# Side-chain changes in a minibinder against a carboxymuconolactone decarboxylase family protein

The site on this Microbacterium carboxymuconolactone decarboxylase family protein mixes aromatic rings with charged side chains and exposed loop backbone. A binder has to cover the oily patches while leaving the polar groups beside them with partners or access to water.

Target sequence: MTTRLNRIDSADLIGAAAELYSRYTTGERAKPGASFSLITADGQLTGPPATWMLNPDLGLRMEQLGYGVRFELTLSPRYREIVILMVAEREDSPFERYAHHQAARQAGLTFDEIAMLDAGDFMGVDEREQVLITTTKAIFACGALTAAEWDAAEKLLGRSAILEIVTLVGWYRLMALQLRVFEIEPPS

The starting minibinder, 65 residues long: RREESPYTPEEILAKAAEYLAEYNRIMSETDDANSPAVRRIRRKLRDIYEDAIAAKVSLWDVLGL

Here is the predicted structure of the unmutated complex.
Amino acid sequence: MTTRLNRIDSADLIGAAAELYSRYTTGERAKPGASFSLITADGQLTGPPATWMLNPDLGLRMEQLGYGVRFELTLSPRYREIVILMVAEREDSPFERYAHHQAARQAGLTFDEIAMLDAGDFMGVDEREQVLITTTKAIFACGALTAAEWDAAEKLLGRSAILEIVTLVGWYRLMALQLRVFEIEPPS
Amino acid sequence: RREESPYTPEEILAKAAEYLAEYNRIMSETDDANSPAVRRIRRKLRDIYEDAIAAKVSLWDVLGL
């Protein structure tokens, strides 16, 4: 466990802290075949939610946004996971890579495509995916789209999807920053 | 709204898994993110997510974040 977080004694938790903790820790612990668990053997949180326990009111809002960026997009699960793994590669975030491999497989990405995404080499299977990848790279590297990049993204993906790509890039960069600043390692 | 969940924790977990699989299938097949099928499955997911909150059941293990 990192030295940059407080140890949690779950018996002492009340209010927002107890509620946030319960979002990640009730139900079965890590099992064979699960992608991974956010709770350690001694009842501590890991991953970005571990940092949110430092301000549980803010953490509950982040948990709600996490739900939205997973299930309330117009982007398909495949496109969403492409963007997420691109952010994980560019942020050098082994935690996010580790956490999203199962979701990427469930979303229809092949093992070869995931390997290419992890290496920064995925070029997409058609023009729409090429534009998705180009748009994601521009937002990540430049924080903006040129008129030509905007026109291509709007034509092939649409304005709602552009907002969602921006949101995914920002959200998963925020997650990567929390992991890095608080020195949170992926599970062994 | 804050209401007691009508389901047991085990039922919530089973429903979430079923709805996730349905969500992934529908989203892989659709041309229209505003179709009735998409709206319906997103509502089911939101409802079971709210049930999990009310019942204090974690959906992390099932939803595979």
């Amino acid at each position: 466990m990192t030295t940059r977080l407080n140890r949690i004694d779950s018996a002492d938790l009340i209010g927002a802290a107890a509620e946030l903790y319960s979002r990640y820790t009730t139900g079965e612990r890590a099992k064979p075949g699960a992608s991974f668990s956010l709770i350690t053997a001694d009842g501590q949180l890991t991953g970005p939610p571990a940092t949110w326990m430092l301000n549980p009111d803010l953490g509950l809002r982040m948990e709600q946004l996490g739900y939205g960026v997973r299930f309330e997009l117009t982007l398909s699960p495949r496109y969403r996971e492409i963007v997420i793994l691109m952010v994980a590669e560019r942020e050098d975030s082994p935690f996010e890579r580790y956490a999203h491999h199962q979701a990427a497989r469930q979303a229809g990405l092949t093992f070869d495509e995931i390997a290419m995404l992890d290496a920064g080499d995925f070029m997409g299977v058609d023009e729409r995916e090429q534009v998705l990848i180009t748009t994601t790279k521009a937002i990540f590297a430049c924080g903006a789209l040129t008129a030509a990049e905007w026109d291509a993204a709007e034509k092939l993906l649409g304005r709602s999807a552009i907002l969602e790509i921006v949101t995914l890039v920002g959200w998963y960069r925020l997650m990567a920053l929390q992991l890095r600043v608080f020195e949170i390692e992926p599970p062994s | 709204r804050r209401e007691e969940s009508p389901y047991t924790p085990e039922e919530i977990l089973a429903k979430a898994a079923e709805y996730l699989a349905e969500y992934n299938r529908i989203m892989s097949e659709t041309d229209d993110a505003n179709s009735p099928a998409v709206r319906r499955i997103r509502r089911k997911l939101r409802d079971i997510y709210e049930d999990a909150i009310a019942a204090k059941v974690s959906l992390w293990d099932v939803l595979g974040l």

Every structure and binding outcome here is computed, and none is measured. Each candidate is made from the best design so far, called the parent, and compared with it.

## Candidate 1: serine 58 to tryptophan, leucine 65 to tyrosine

In the binder's tail loop, Ser58 hydrogen-bonds to the target's Arg23 backbone and Thr26, while Leu65 rests against target Arg70. Predicted binding is reduced. The candidate has no reliable placement on the target, and neither change can be blamed alone.

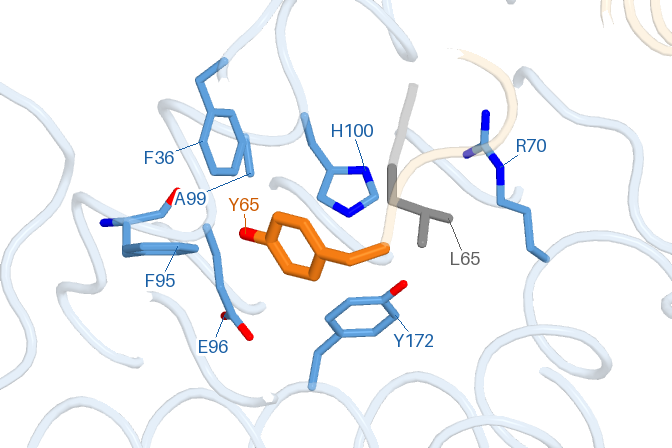
Leucine 65 to tyrosine near target Arg70 and Phe95, with the old side chain gray, the new one orange and target residues blue. The close-ups each come from a single predicted structure, whose polar contacts are dashed; the text follows the consensus of the predictions, so the two can differ.

## Candidate 2: tyrosine 23 to arginine

Tyr23, on the binder's first helix, lies against target Phe71 and Pro77. The change greatly reduces predicted binding. No dependable complex emerges, probably because a flexible, charged chain suits these nonpolar rings poorly.

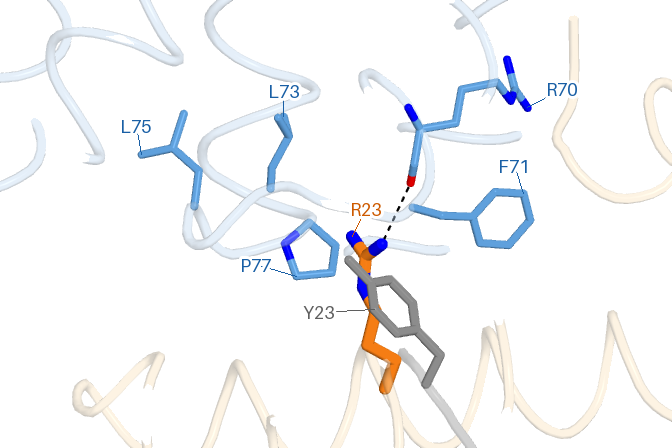
Tyrosine 23 to arginine beside target Phe71 and Pro77.

## Candidate 3: lysine 56 to threonine

The binder's loop residue Lys56 hydrogen-bonds through its backbone to target Thr26. Predicted binding is essentially unchanged, so the parent stays. Threonine keeps that bond, which likely needs no particular side chain, and also touches target Ser22.

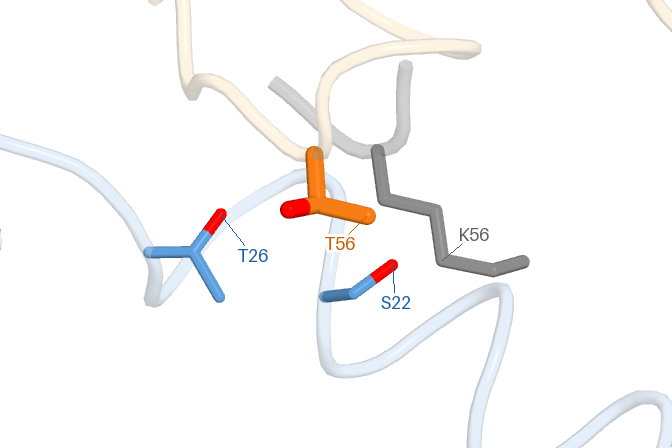
Lysine 56 to threonine with target Ser22 and Thr26.

## Candidate 4: valine 57 to isoleucine

Val57, in the same binder loop, only grazes target Thr26. With isoleucine, predicted binding is reduced. The binder's position becomes uncertain, which so faint an original contact does not explain.

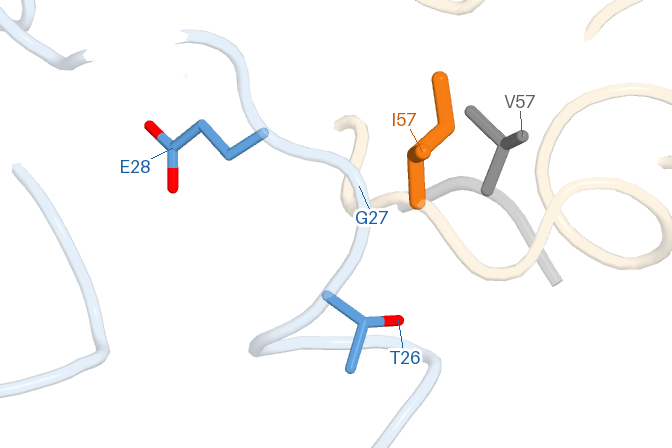
Valine 57 to isoleucine near target Thr26, Gly27 and Glu28.

## Candidate 5: tyrosine 49 to histidine

Tyr49, on the binder's second helix, hydrogen-bonds to target Glu63 and Gln64 and leans on target Tyr67. Here predicted binding is reduced. No clear binding mode results; histidine may be too short to reach the same polar partners.

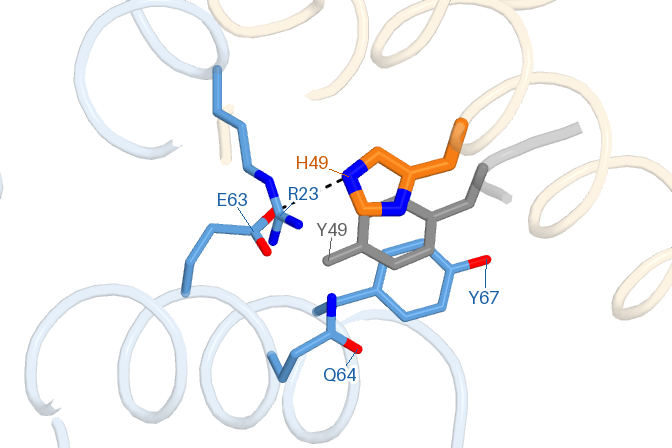
Tyrosine 49 to histidine facing target Glu63, Gln64 and Tyr67.

## Candidate 6: tyrosine 49 to leucine

The same binder tyrosine, partner to target Glu63, Gln64 and Tyr67, becomes aliphatic. Predicted binding is sharply reduced. Placement is again unreliable, and leucine's lack of any side-chain hydrogen bonding may explain the larger loss.

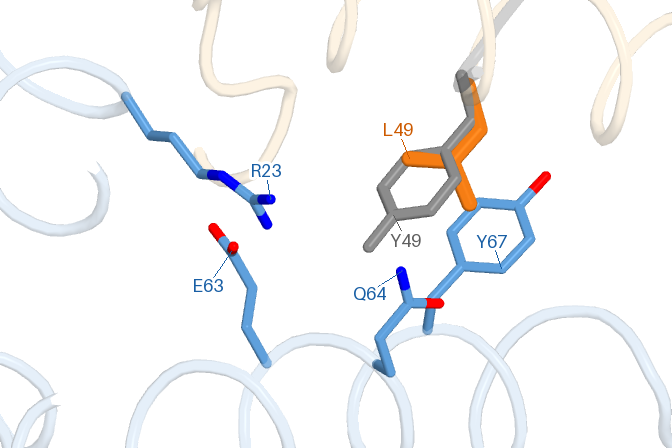
Tyrosine 49 to leucine facing target Glu63, Gln64 and Tyr67.

## Candidate 7: methionine 27 to glutamate, leucine 65 to threonine

Met27, on the binder's first helix, covers target Pro77, and binder Leu65 meets target Arg70. Together the changes greatly reduce predicted binding, leaving no trustworthy complex. Both remove nonpolar surface, so either could be responsible.

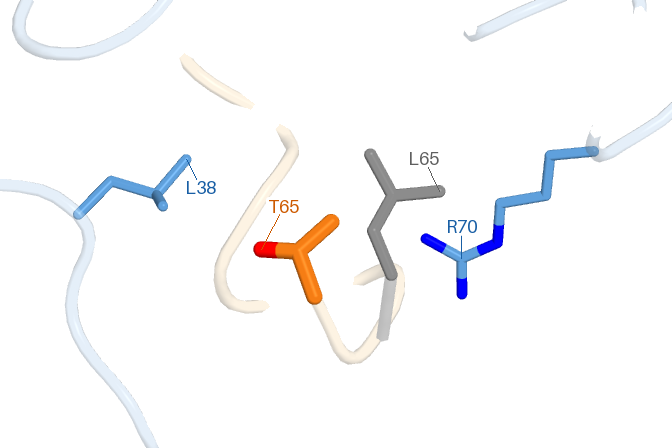
Leucine 65 to threonine near target Leu38 and Arg70.

## Candidate 8: leucine 65 to phenylalanine

The binder's terminal Leu65, against target Arg70, now changes alone. Predicted binding is improved, and this candidate becomes the parent. Phe65 still contacts target Arg70, and its flat ring plausibly gives the arginine a broader face to lie on.

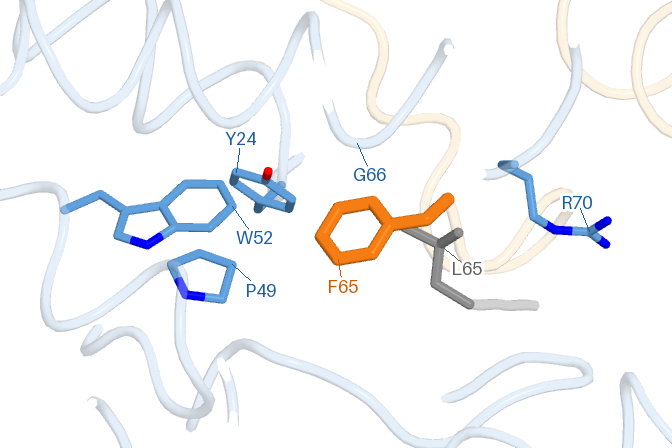
Leucine 65 to phenylalanine among target Pro49, Trp52 and Arg70.

## Candidate 9: leucine 63 to phenylalanine

In the binder's tail, Leu63 touches target Phe71 and hydrogen-bonds through its backbone to target Arg70. The change improves predicted binding and is carried forward. Phe63 keeps both interactions, so the gain may come from better packing between aromatic rings.

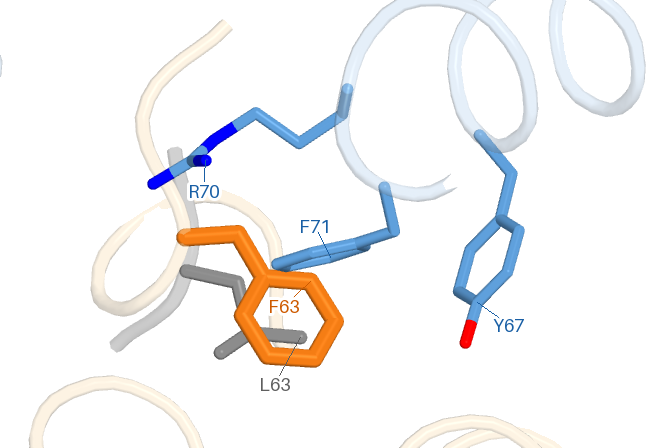
Leucine 63 to phenylalanine with target Tyr67, Arg70 and Phe71.

## Candidate 10: alanine 33 to leucine, arginine 46 to lysine

Ala33, between the binder's helices, touches target Thr74. Arg46, on its second helix, contacts target Tyr67 and forms a salt bridge with target Glu72. For this pair, predicted binding is reduced. The Thr74 and Tyr67 contacts persist, but the salt bridge disappears. That loss is a plausible cause, although the leucine may contribute.

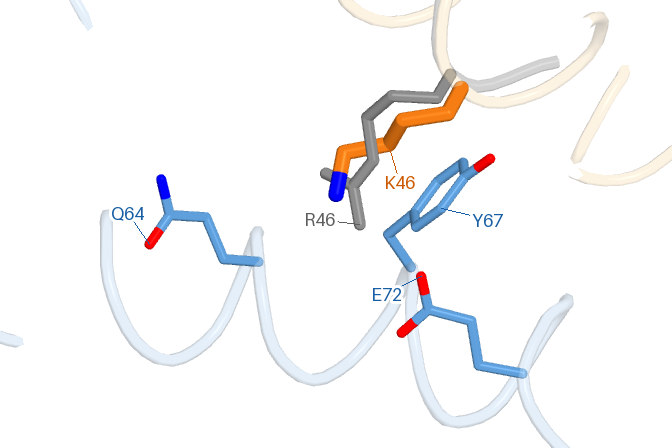
Arginine 46 to lysine near target Gln64, Tyr67 and Glu72.

## Candidate 11: tyrosine 49 to arginine

In this parent, binder Tyr49 still hydrogen-bonds to target Glu63 and Gln64. Arginine reduces predicted binding. It forms a salt bridge with Glu63 but loses Gln64 and approaches the positive target Arg23, while binder Leu45 loses its backbone bond to target Tyr67. These costs may outweigh the new charge pair in this background.

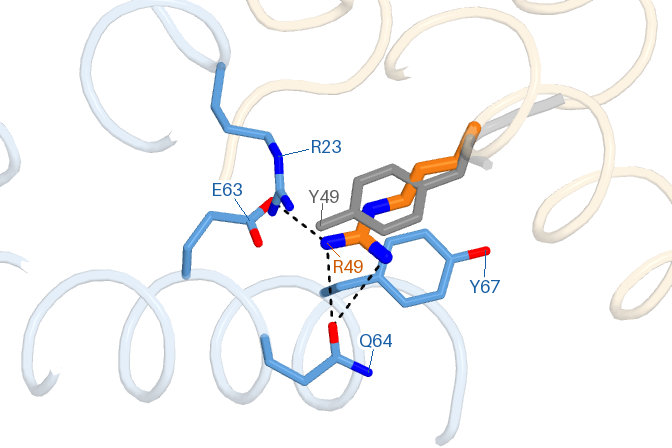
Tyrosine 49 to arginine among target Arg23, Glu63, Gln64 and Tyr67.

## Candidate 12: arginine 42 to histidine

From the binder's second helix, Arg42 hydrogen-bonds to the target backbone at Phe71 and Leu73 and lies along target Glu72. Predicted binding is strongly reduced. The complex is poorly defined, perhaps because histidine cannot span the gap to that backbone.

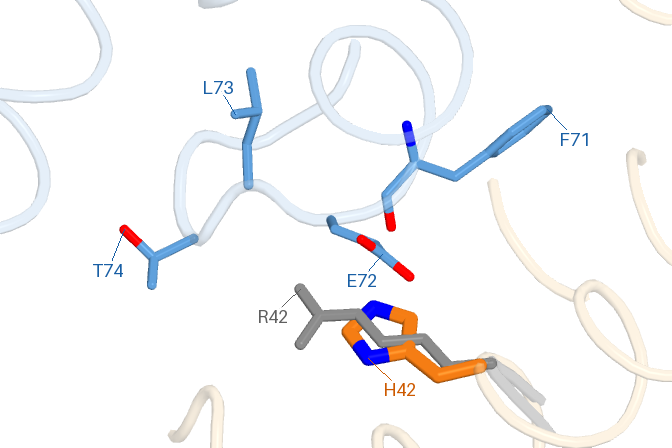
Arginine 42 to histidine beside target Phe71, Glu72 and Leu73.

## Candidate 13: arginine 42 to lysine

Binder Arg42, bonded to the backbone of target Phe71 and Leu73, is exchanged for another long, positive residue. Predicted binding is improved, giving a new parent. Lys42 retains only the Leu73 bond. Its reach and charge may explain why it outdoes histidine, but the contacts do not explain its advantage over arginine.

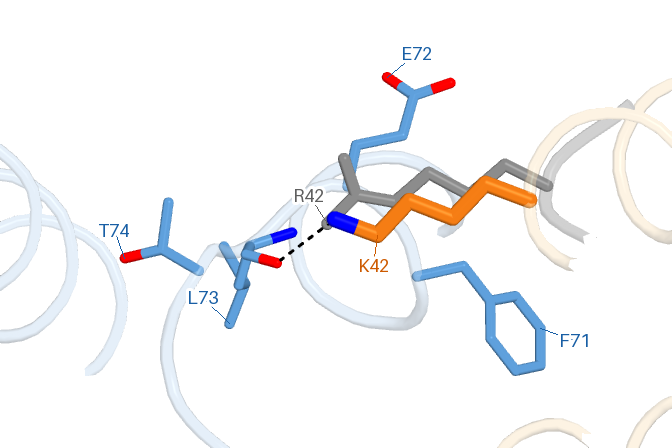
Arginine 42 to lysine beside target Phe71, Glu72 and Leu73.

## Candidate 14: glycine 64 to asparagine

The backbone of Gly64, in the binder's tail, hydrogen-bonds to target Arg70. A large reduction in predicted binding follows the change. Asn64 loses that bond and merely brushes the target, while binder Trp60 trades target Glu63, Tyr67 and Arg70 for Leu38. Glycine probably permits a tail shape that a side chain disturbs.

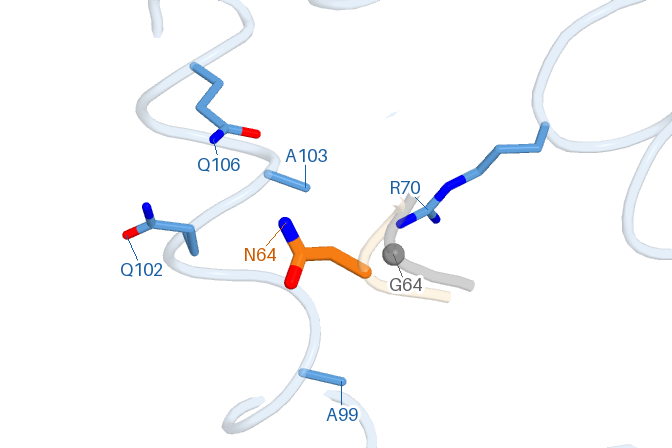
Glycine 64 to asparagine near target Arg70, Ala99 and Gln106.

## Candidate 15: tyrosine 23 to leucine

Binder Tyr23, against target Phe71 and Pro77, gives way to a smaller nonpolar residue. Predicted binding is greatly reduced. Leu23 hardly reaches Phe71 and loses Pro77. Since arginine also fares badly, the position seems to need the breadth of a ring.

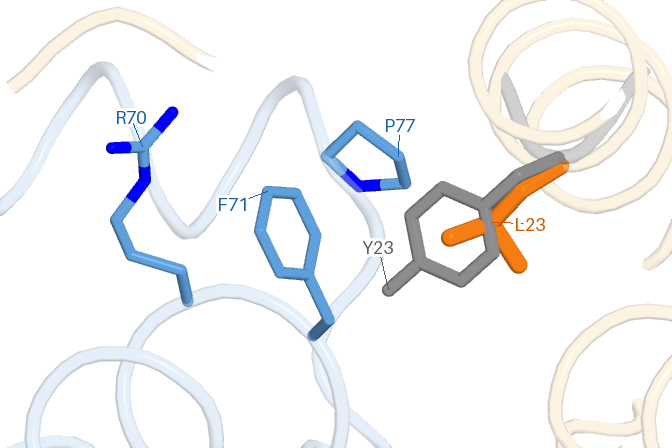
Tyrosine 23 to leucine with target Arg70, Phe71 and Pro77.

## Candidate 16: leucine 59 to phenylalanine

Leu59, in the binder's tail, makes only glancing contact with target Arg23. The change leaves predicted binding about the same, and the parent is retained. Phe59 reaches target Tyr67 and Phe71, but binder Trp60 loses target Arg70 and binder Phe65 shifts from target Trp52 to Phe95. Gains and losses may cancel.

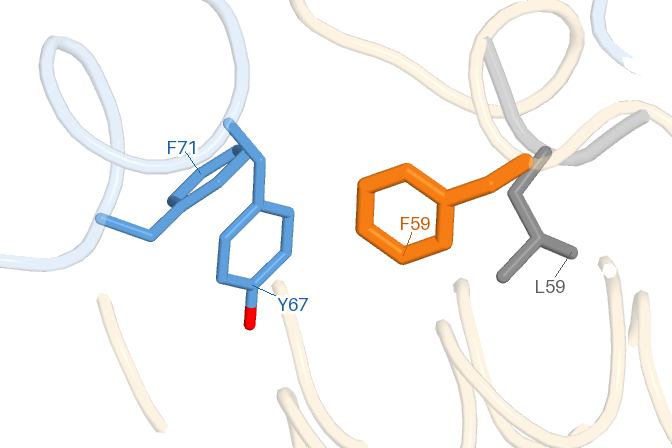
Leucine 59 to phenylalanine near target Tyr67 and Phe71.

## Candidate 17: tyrosine 49 to arginine, aspartate 61 to proline

Binder Tyr49 now hydrogen-bonds to target Glu63 and touches target Tyr67, while Asp61 in the binder's tail meets target Ser37. Predicted binding is improved, and both changes are kept. Arg49 again pairs with Glu63 and contacts Tyr67, close to target Arg23. Pro61 has no consistent target partner, but binder Trp60 leaves target Glu63, Tyr67 and Arg70 for Phe36 and Leu38.

Proline may stiffen the tail in a shape that frees Glu63 for the arginine. However, it is never tested alone, and this parent also differs from that of candidate 11 by carrying Lys42, so the credit cannot be assigned.

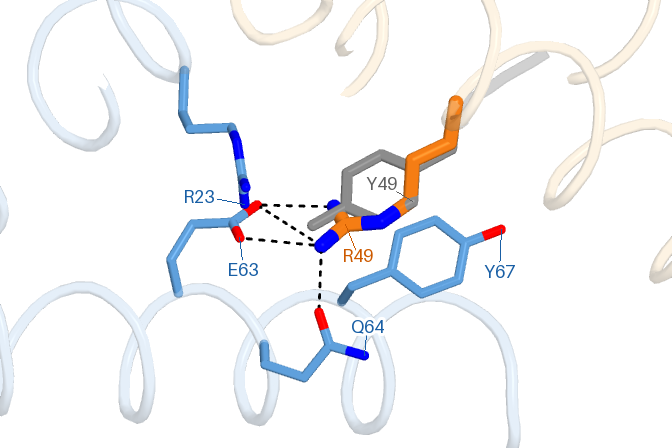
Tyrosine 49 to arginine with target Arg23, Glu63 and Tyr67.

## The resulting design

Candidate 17 is the best overall, with predicted binding greatly improved over the start and a confidently modelled interface. It carries Lys42, Arg49, Pro61, Phe63 and Phe65.

Final sequence: RREESPYTPEEILAKAAEYLAEYNRIMSETDDANSPAVRRIKRKLRDIREDAIAAKVSLWPVFGF

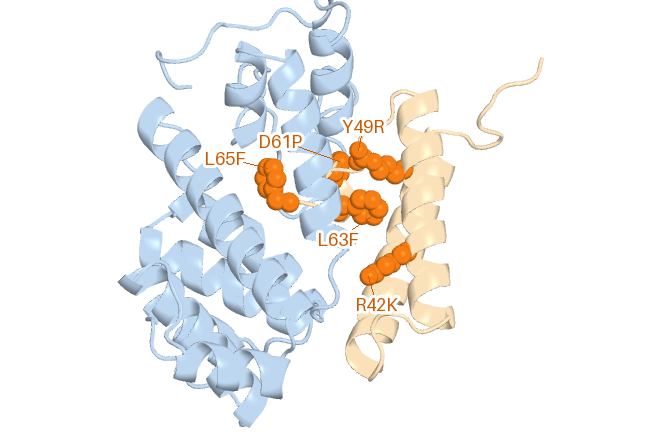
The whole final complex, with the target pale blue, the binder pale orange and side chains that differ from the start as orange spheres.

## What this target wants from a binder

The predictions favor nonpolar cover for target Phe71 and Pro77, supplied by binder Leu20, Tyr23, Met27, Leu45 and Phe63. Aromatic rings outperform leucine at binder positions 23, 63 and 65. In the final model, binder Phe65 sits among target Leu38, Pro48, Pro49 and Phe95, and binder Trp60 covers target Tyr24, Phe36 and Leu38.

Along the binder's second helix, they favor long polar side chains: Lys42 reaching the target's Leu73 backbone, Arg46 pairing with target Glu72, and a partner for target Glu63 at position 49. Tyrosine beats every single change tried there, and arginine comes out ahead only alongside binder Pro61 and Lys42.

The predictions argue against removing the binder's ring at 23, shortening its side chains at 42 or 49, enlarging its Val57 to isoleucine, or replacing its Gly64 with asparagine. Extra contacts alone, as at binder positions 56 and 59, do not ensure better predicted binding.